Tuning a nanobody against a ribosomal protein acetylating enzyme

The starting design was a nanobody that set all three of its binding loops against a ribosomal protein acetylating enzyme from Apilactobacillus. All structures and outcomes here came from a prediction model rather than measurement, so real binding may differ.

Target sequence: MFEVPEFEVNNQKVKLEATSENHAKDLYEAIDNDRQNMRKWLPWVDDMQSVEDEQDFIQYATVEMEKQKLLMLTIMVNNQPAGLIDLHSISNVSKHASVGYWLSSKFQGHGITTKALENITKIGFDVLELHKIIVLAAVDNSKSKAVPERLGFKHEATLSQHILVRDKFMDVDLYSKIK

Starting nanobody: QVQLQESGGGLVMTGGSLRLSCAVSGRSSDLYNVAWFRQAPGKEREFVSGMRWLGTSTYSADSVKDRFTISRDKTKNTVYLQMNSLKPEDTAVYYCAANTDYYYSSLFYAPSYDYWGQGTQVTVSS

Co-folded model of the target and the binder:
Amino acid sequence: MFEVPEFEVNNQKVKLEATSENHAKDLYEAIDNDRQNMRKWLPWVDDMQSVEDEQDFIQYATVEMEKQKLLMLTIMVNNQPAGLIDLHSISNVSKHASVGYWLSSKFQGHGITTKALENITKIGFDVLELHKIIVLAAVDNSKSKAVPERLGFKHEATLSQHILVRDKFMDVDLYSKIK
Amino acid sequence: QVQLQESGGGLVMTGGSLRLSCAVSGRSSDLYNVAWFRQAPGKEREFVSGMRWLGTSTYSADSVKDRFTISRDKTKNTVYLQMNSLKPEDTAVYYCAANTDYYYSSLFYAPSYDYWGQGTQVTVSS
Repeated sequence: MFEVPEFEVNNQKVKLEATSENHAKDLYEAIDNDRQNMRKWLPWVDDMQSVEDEQDFIQYATVEMEKQKLLMLTIMVNNQPAGLIDLHSISNVSKHASVGYWLSSKFQGHGITTKALENITKIGFDVLELHKIIVLAAVDNSKSKAVPERLGFKHEATLSQHILVRDKFMDVDLYSKIK
Repeated sequence: QVQLQESGGGLVMTGGSLRLSCAVSGRSSDLYNVAWFRQAPGKEREFVSGMRWLGTSTYSADSVKDRFTISRDKTKNTVYLQMNSLKPEDTAVYYCAANTDYYYSSLFYAPSYDYWGQGTQVTVSS
């Protein structure tokens, strides 16, 4: 158990809470409102067609968190679910994981995602005892890439045709931070 | 590793029913999506019906949505496709598919699926 990270950005109260089923409605609504932009980069967005789909995903995530294969946190802004940030693909042998994130467009441009990445990285190093944390972002996704860049993550590589989004294989940039 | 084996195909008259089964073996606890796809001669493989292994929501292509029902039995490690009111247009090889990584996969797109069965033929005659 760790303390819920809490911080303020531009007079908005932000918390990172363990994702739970009572977040589903607001998370689904945020996805649905931003769908056309999010689906450009995230292959799972089209799978989310109802609140029930988000509930099913959270049930899956709960099982994976119990197995220590996933840490999924809801980005709460002013006590409302507004996005997700996670550590996934966790290797407990090699002590590394990848970070994924998205934030409602209503709250973008204020440094919230950057602070969320900073905080989940600290959790990954200090609580999960990870050694290396990785962010992958499509080469053309400038907003997503800016987040690890602002925190001084090292650009290690560009991986050719690494992510399939719908029917298109995309190049991704790999950013990392070592403890 | 996950292995998939379909059964239950065959010849059926228009208006008839079939139930396809897909036996899942190996690490079924890792499954995220399960789905049925089909491929008619000379056509591309197309999505038929899919669901989350751990969830209850189901999705079916518009062409089959009121006639076909996907389900699964986790205790038997089996995925099913109940096919009712069959039409000649439903004639195809039917494939069971699964994937295991929520972050890099999608329910609807065949290239997102890592594990495939060998297929079972369904033929609907007039």

Residues are numbered sequentially along each chain, without an antibody scheme. In CDR1, Y32 rested on the target's helix at F57 and Y60, while D30 formed a salt bridge with target K69. CDR2 hydrogen-bonded to D53 and D56 on the same helix. CDR3 put Y102 among target F57, Y60, L70 and M72, and also reached target D47, I163 and L164. Each mutant was compared with its parent, the best design up to that point.

The first mutant was Y32G+T100V. Y32 leaned on target F57 and Y60, and T100 grazed the latter. Predicted affinity fell sharply, and the nanobody could not be placed with confidence. Losing the aromatic contact was a plausible cause, though no reliable structure was available to check.

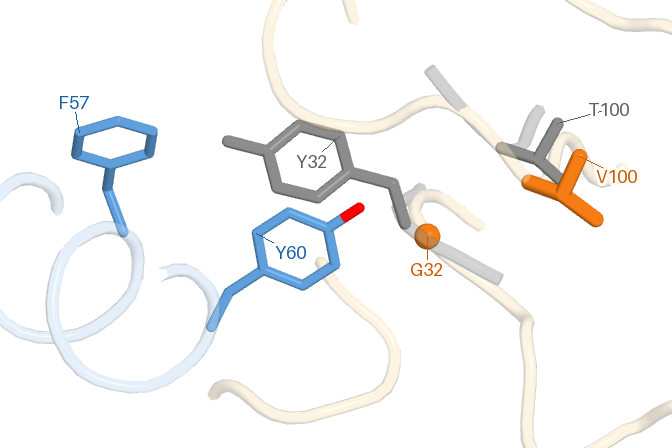
Y32G+T100V near target F57 and Y60, with old side chains gray, new ones orange and target residues blue. Throughout, dashed lines are the polar contacts of just the one model drawn; the discussion ignores those that don't recur across predictions.

L107N+P111I changed L107, whose backbone bonded to target D47, and P111, which lay against target L164. Computed binding went down. Both contacts survived, and binder S105 even gained a backbone hydrogen bond with target W44, so the contacts did not explain the decline.

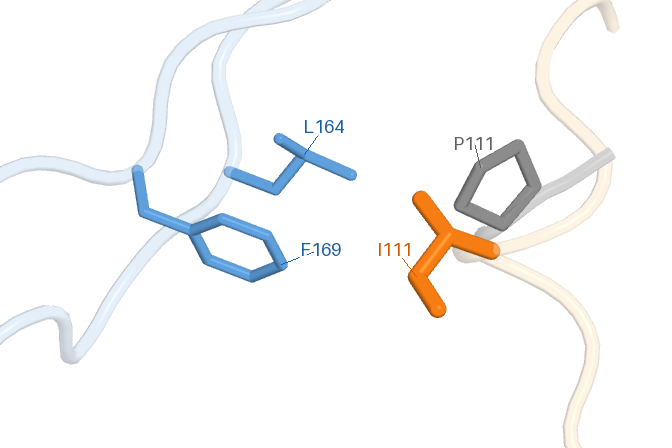
P111I beside target L164 and F169.

In Y103A+S112G, the tyrosine had touched target H88 and G100, and the serine had brushed target L164. Predicted affinity held about level, and the parent stayed. A103 still reached H88, suggesting the ring was dispensable here. Binder R52 gained a salt bridge to target D53, while S106 lost its hydrogen bond to target D47.

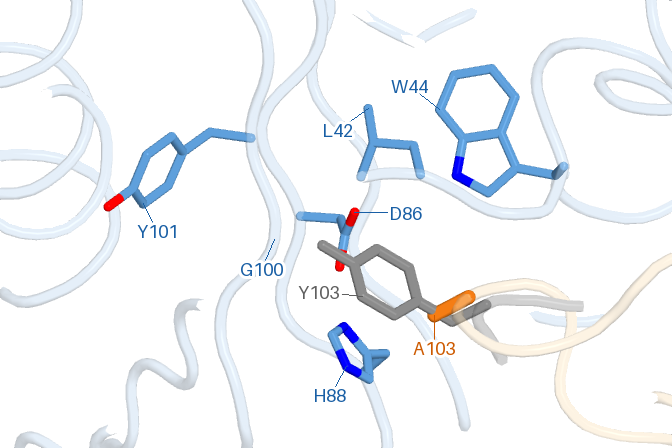
Y103A with target W44, D86, H88 and G100.

S29T+Y59F altered a serine at the edge of target K67 and a tyrosine that touched target Q49 and hydrogen-bonded to D53. Computed binding was essentially unchanged, and neither change was kept. F59 lost the hydrogen bond but added contact with target D47, and the T29 backbone bonded to K67, perhaps an even trade.

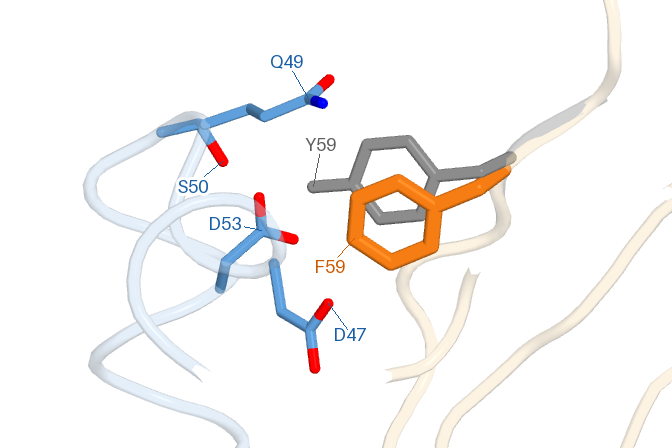
Y59F among target D47, Q49, S50 and D53.

Next came S57T+P111L. S57 hydrogen-bonded to target D56 through both backbone and side chain, and P111 touched target L164. Predicted affinity rose, making this the parent. The new residues kept those contacts, threonine retaining a hydroxyl. Binder R52 also gained a salt bridge to target D53 and a bond to the D47 backbone, but these had appeared with Y103A+S112G to no benefit. A snugger fit of either larger side chain may have helped.

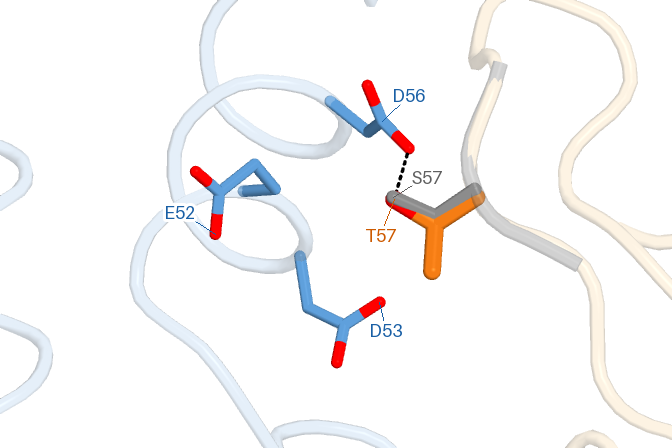
S57T next to target E52, D53 and D56.

Y102D+Y104F changed two CDR3 tyrosines. Y102 nestled among target F57, Y60, L70, M72 and H88 and hydrogen-bonded to D86, while Y104 lay on target I163. The pair was computed to be strongly unfavorable. F104 kept I163 and added target P43, but D102 found no lasting partner, and binder R52 lost its new bonds. Aspartate probably suited this largely hydrophobic pocket poorly, especially with acidic D86 nearby.

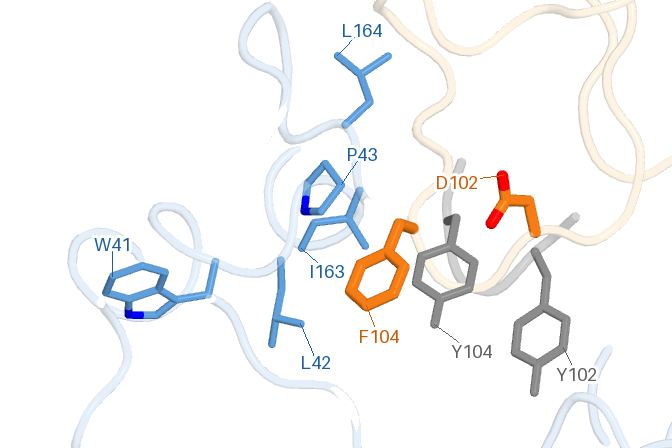
Y102D+Y104F with target P43, I163 and L164, the parent overlaid on the mutant's pose.

L54I+Y59H involved CDR2, where L54 touched target Y60 and V63, and Y59 met target Q49 and bonded to D53. Computed binding went up, and both changes were carried forward. I54 added contact with target Q59, and H59 hydrogen-bonded to both Q49 and D53, as histidine's two ring nitrogens allow. Binder F108 also reached target D46. Together these gains may have outweighed the loss of the binder's R52 salt bridge.

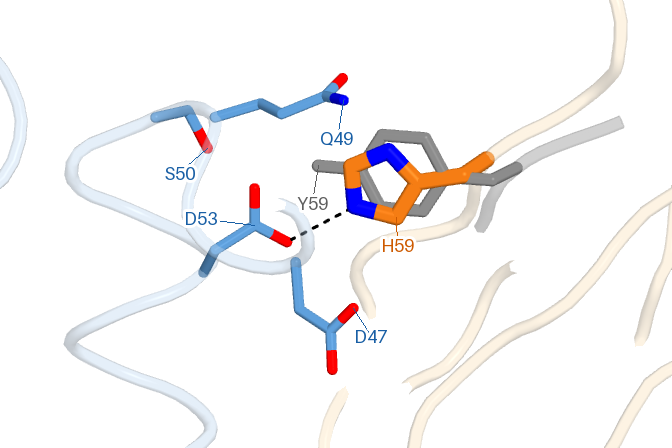
Y59H among target D47, Q49, S50 and D53.

Y104W+S106R replaced the tyrosine on target I163 and a serine that touched target P43 and hydrogen-bonded to D47. Predicted affinity fell. W104 stayed on I163, but R106 bonded to the P43 backbone instead of D47, and binder L107 lost its packing against D47. The extra bulk may have eased this stretch of loop out of place.

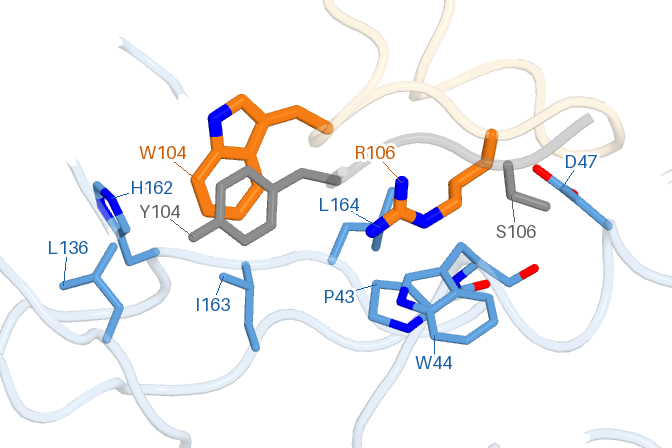
Y104W+S106R near target P43, W44, D47 and I163.

In R52N+G55N, both original residues made only glancing contact, R52 with target D47, M48 and D56, and G55 with target D56 and Q59. Computed binding went down steeply. N52 had no stable partner, and although N55 bonded to the D56 backbone, binder T56 lost its own bond to D56. Binder Y32 and I54 also lost helix contacts, hinting that the original residues helped shape or seat CDR2.

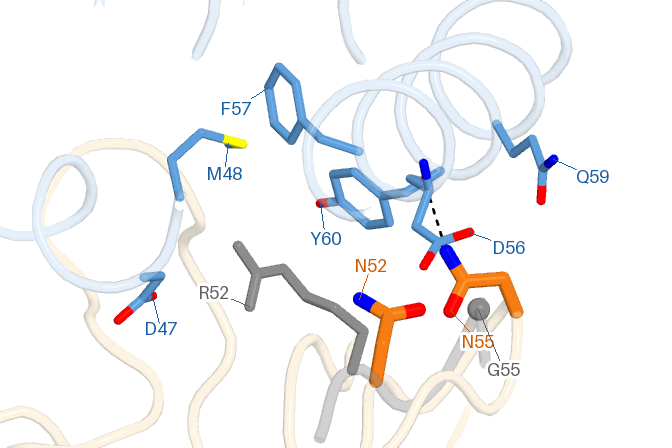
R52N+G55N with target D47, M48, D56 and Q59.

L107P+F108V changed a leucine that lay against target D47 and bonded to it through the backbone, and a phenylalanine resting on target D46 and Q49. It was computed to be highly unfavorable. P107 still touched D47 but, lacking a backbone NH, could not donate the bond. V108 made no consistent contact, and binder S106 also lost its bond to D47. Either change could have loosened this segment.

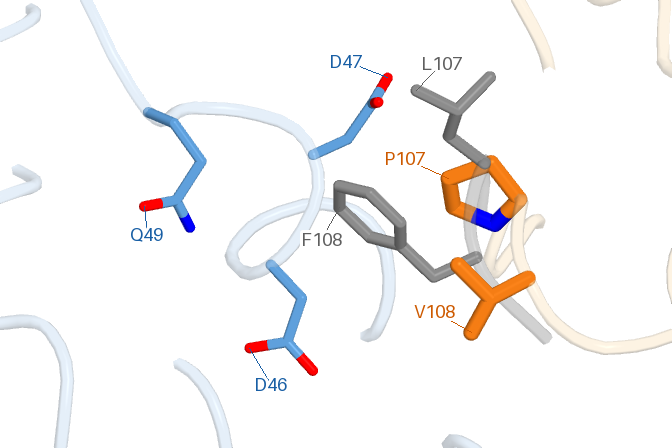
L107P+F108V beside target D46, D47 and Q49.

Before T56H+H59Y, the T56 backbone bonded to target D56, and H59 bonded to target Q49 and D53. Predicted affinity fell a long way. H56 now sat against target D47, Q49 and D53, while Y59 merely skimmed target R166. Tyrosine had fitted at 59 earlier, so the histidine or the combination may have drawn CDR2 out of register.

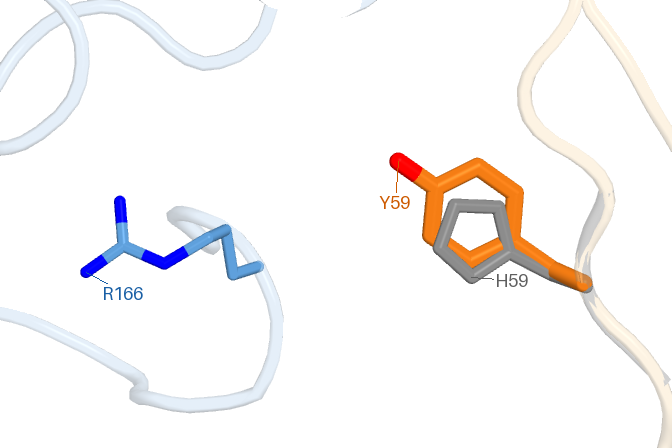
H59Y near target R166, with the parent overlaid on the mutant's pose.

Y32V+S106P swapped the ring on target F57 and Y60 and the serine contacting target P43 and D47. Computed binding went down. V32 reached only Y60, and P106 kept P43 without the hydrogen bond to D47. Binder Y104 also left target I163. The shorter side chain, the missing hydroxyl or a stiffer loop could each have contributed.

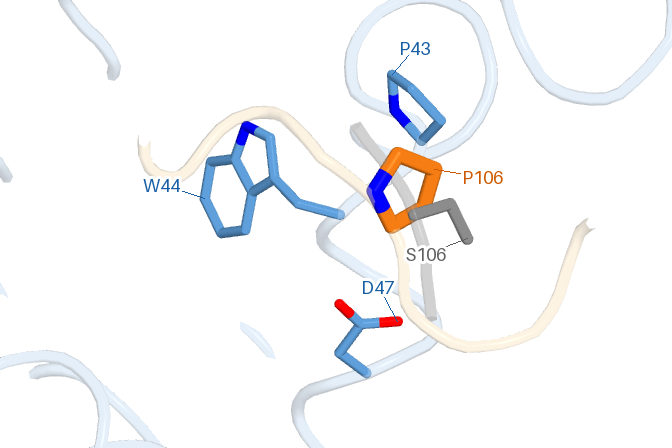
S106P with target P43, W44 and D47.

Y102P+L111P changed the tyrosine filling the pocket between target Y60 and D86, and returned the leucine on target L164 to proline. Predicted affinity rose, and this became the parent. P102 touched only Y60, and P111 hardly reached L164. However, binder Y103 took over the hydrogen bond to D86, R52 regained its salt bridge to target D53, and T57 bonded to the backbone of target E52. The prolines may have favored a loop shape that served these other residues.

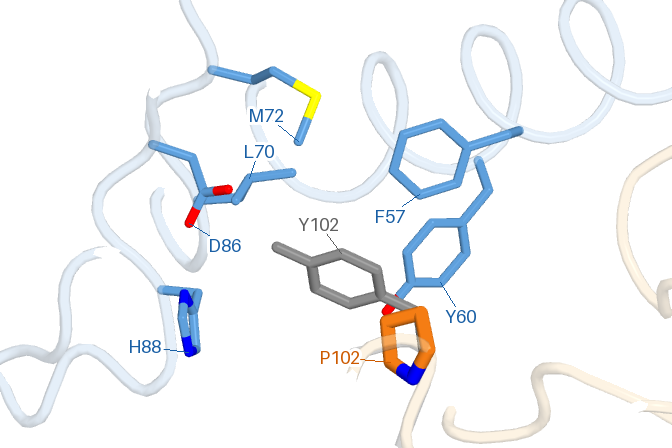
Y102P among target F57, Y60, L70, M72, D86 and H88.

P102L+F108P replaced the proline on target Y60 and the phenylalanine on target Q49. It was computed to be very unfavorable. L102 added target F57 and L70, but P108 shifted to target L164 and F169, and the new bonds from binder R52 and T57 disappeared. Refilling the pocket apparently could not offset a rearranged CDR3.

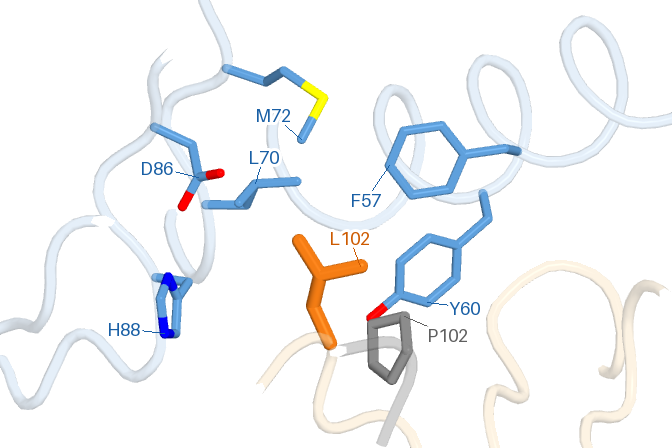
P102L facing target F57, Y60, L70 and M72.

P102E+Y103N changed the same proline on target Y60, plus the tyrosine lying against target H88 and bonded to D86. Predicted affinity fell drastically, and no trustworthy pose emerged. As with aspartate at 102, repulsion from D86 was a possible cause, though the loss of Y103 could not be separated from it.

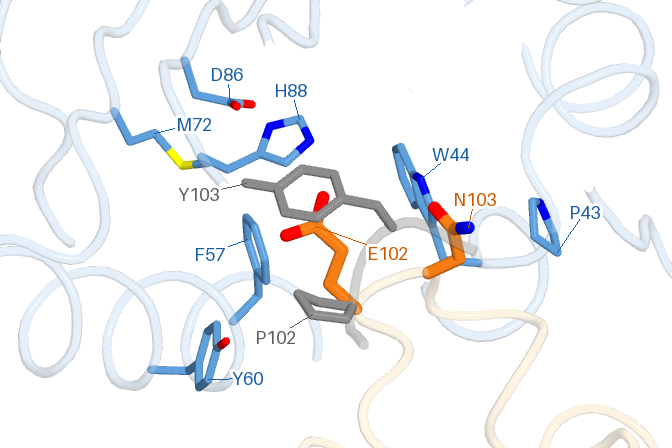
P102E+Y103N overlaid on the parent's pose, with target Y60, M72, D86 and H88.

I54L+P102W altered I54, on target Q59 and Y60, and P102, also on Y60. Computed binding barely moved, so the parent was retained. L54 touched target Y60 and V63, and W102 spanned the pocket from target F57 to H88, but binder Y103 lost its hold on target D86. The large ring seemed to exchange one set of contacts for another.

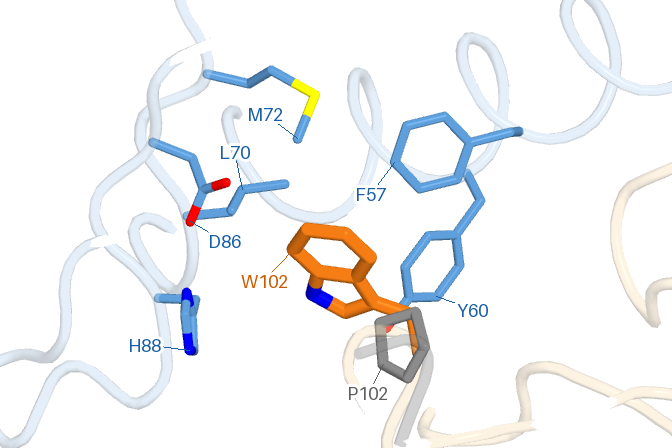
P102W among target F57, Y60, L70, M72, D86 and H88.

In Y103R+Y109D, Y103 had engaged target D86 and H88, and Y109 had bonded to the backbone of target R166 and D167. Predicted affinity stayed about the same, and the changes were not kept. R103 formed a salt bridge with D86 and hydrogen bonds with target H88 and W44, whereas D109 only brushed R166. A gain at one position may have cancelled a loss at the other.

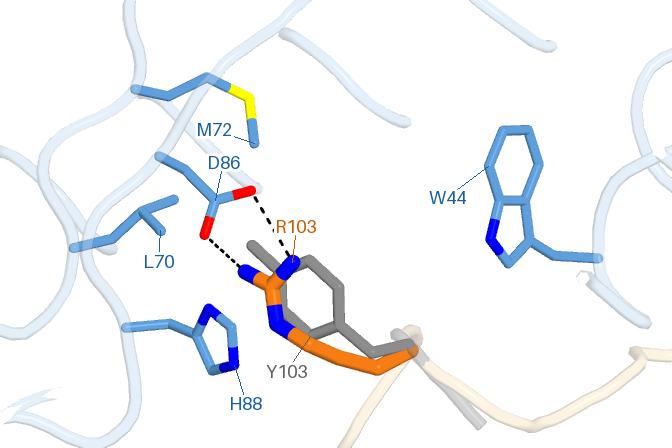
R103 replacing Y103 beside target W44, D86 and H88.

The best design overall was therefore the one reached with Y102P+L111P. It differed from the start by L54I+S57T+Y59H+Y102P, since position 111 had reverted. Its predicted affinity was far above the start's, and its interface was modelled with confidence.

Final nanobody: QVQLQESGGGLVMTGGSLRLSCAVSGRSSDLYNVAWFRQAPGKEREFVSGMRWIGTTTHSADSVKDRFTISRDKTKNTVYLQMNSLKPEDTAVYYCAANTDPYYSSLFYAPSYDYWGQGTQVTVSS

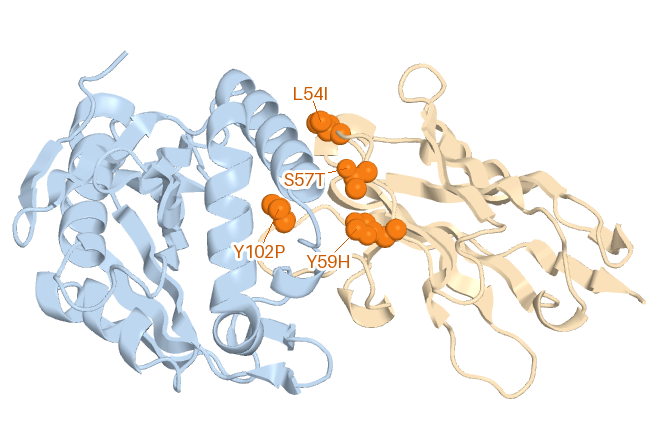
The final complex, with the target pale blue, the binder pale orange and side chains that differ from the start as orange spheres.

Changes always came in pairs, so preferences at single positions remain inferences. Along the target's acidic helix, the predictions favored hydrogen-bond donors and positive charge in CDR2: arginine at 52, threonine at 56 and 57, and histidine at 59, facing target Q49, E52, D53 and D56. Beside these, they favored an aromatic residue at binder 32 and a branched hydrophobic one at 54 to cover target Y60.

In CDR3, the predictions favored a serine at 106 and a free backbone NH at 107 for target D47, with aromatic rings at 104 and 108 against target I163 and Q49. The best design paired proline at 102 with a donor for target D86 at 103, though mutants with tryptophan at 102 or arginine at 103 fared about as well. The predictions argued against pairs of changes that put an acid at binder 102, shrank 32 or 108, placed proline at 106 through 108, or disturbed R52, G55 and T56. Keeping the loops seated together appeared to matter more than filling any one pocket.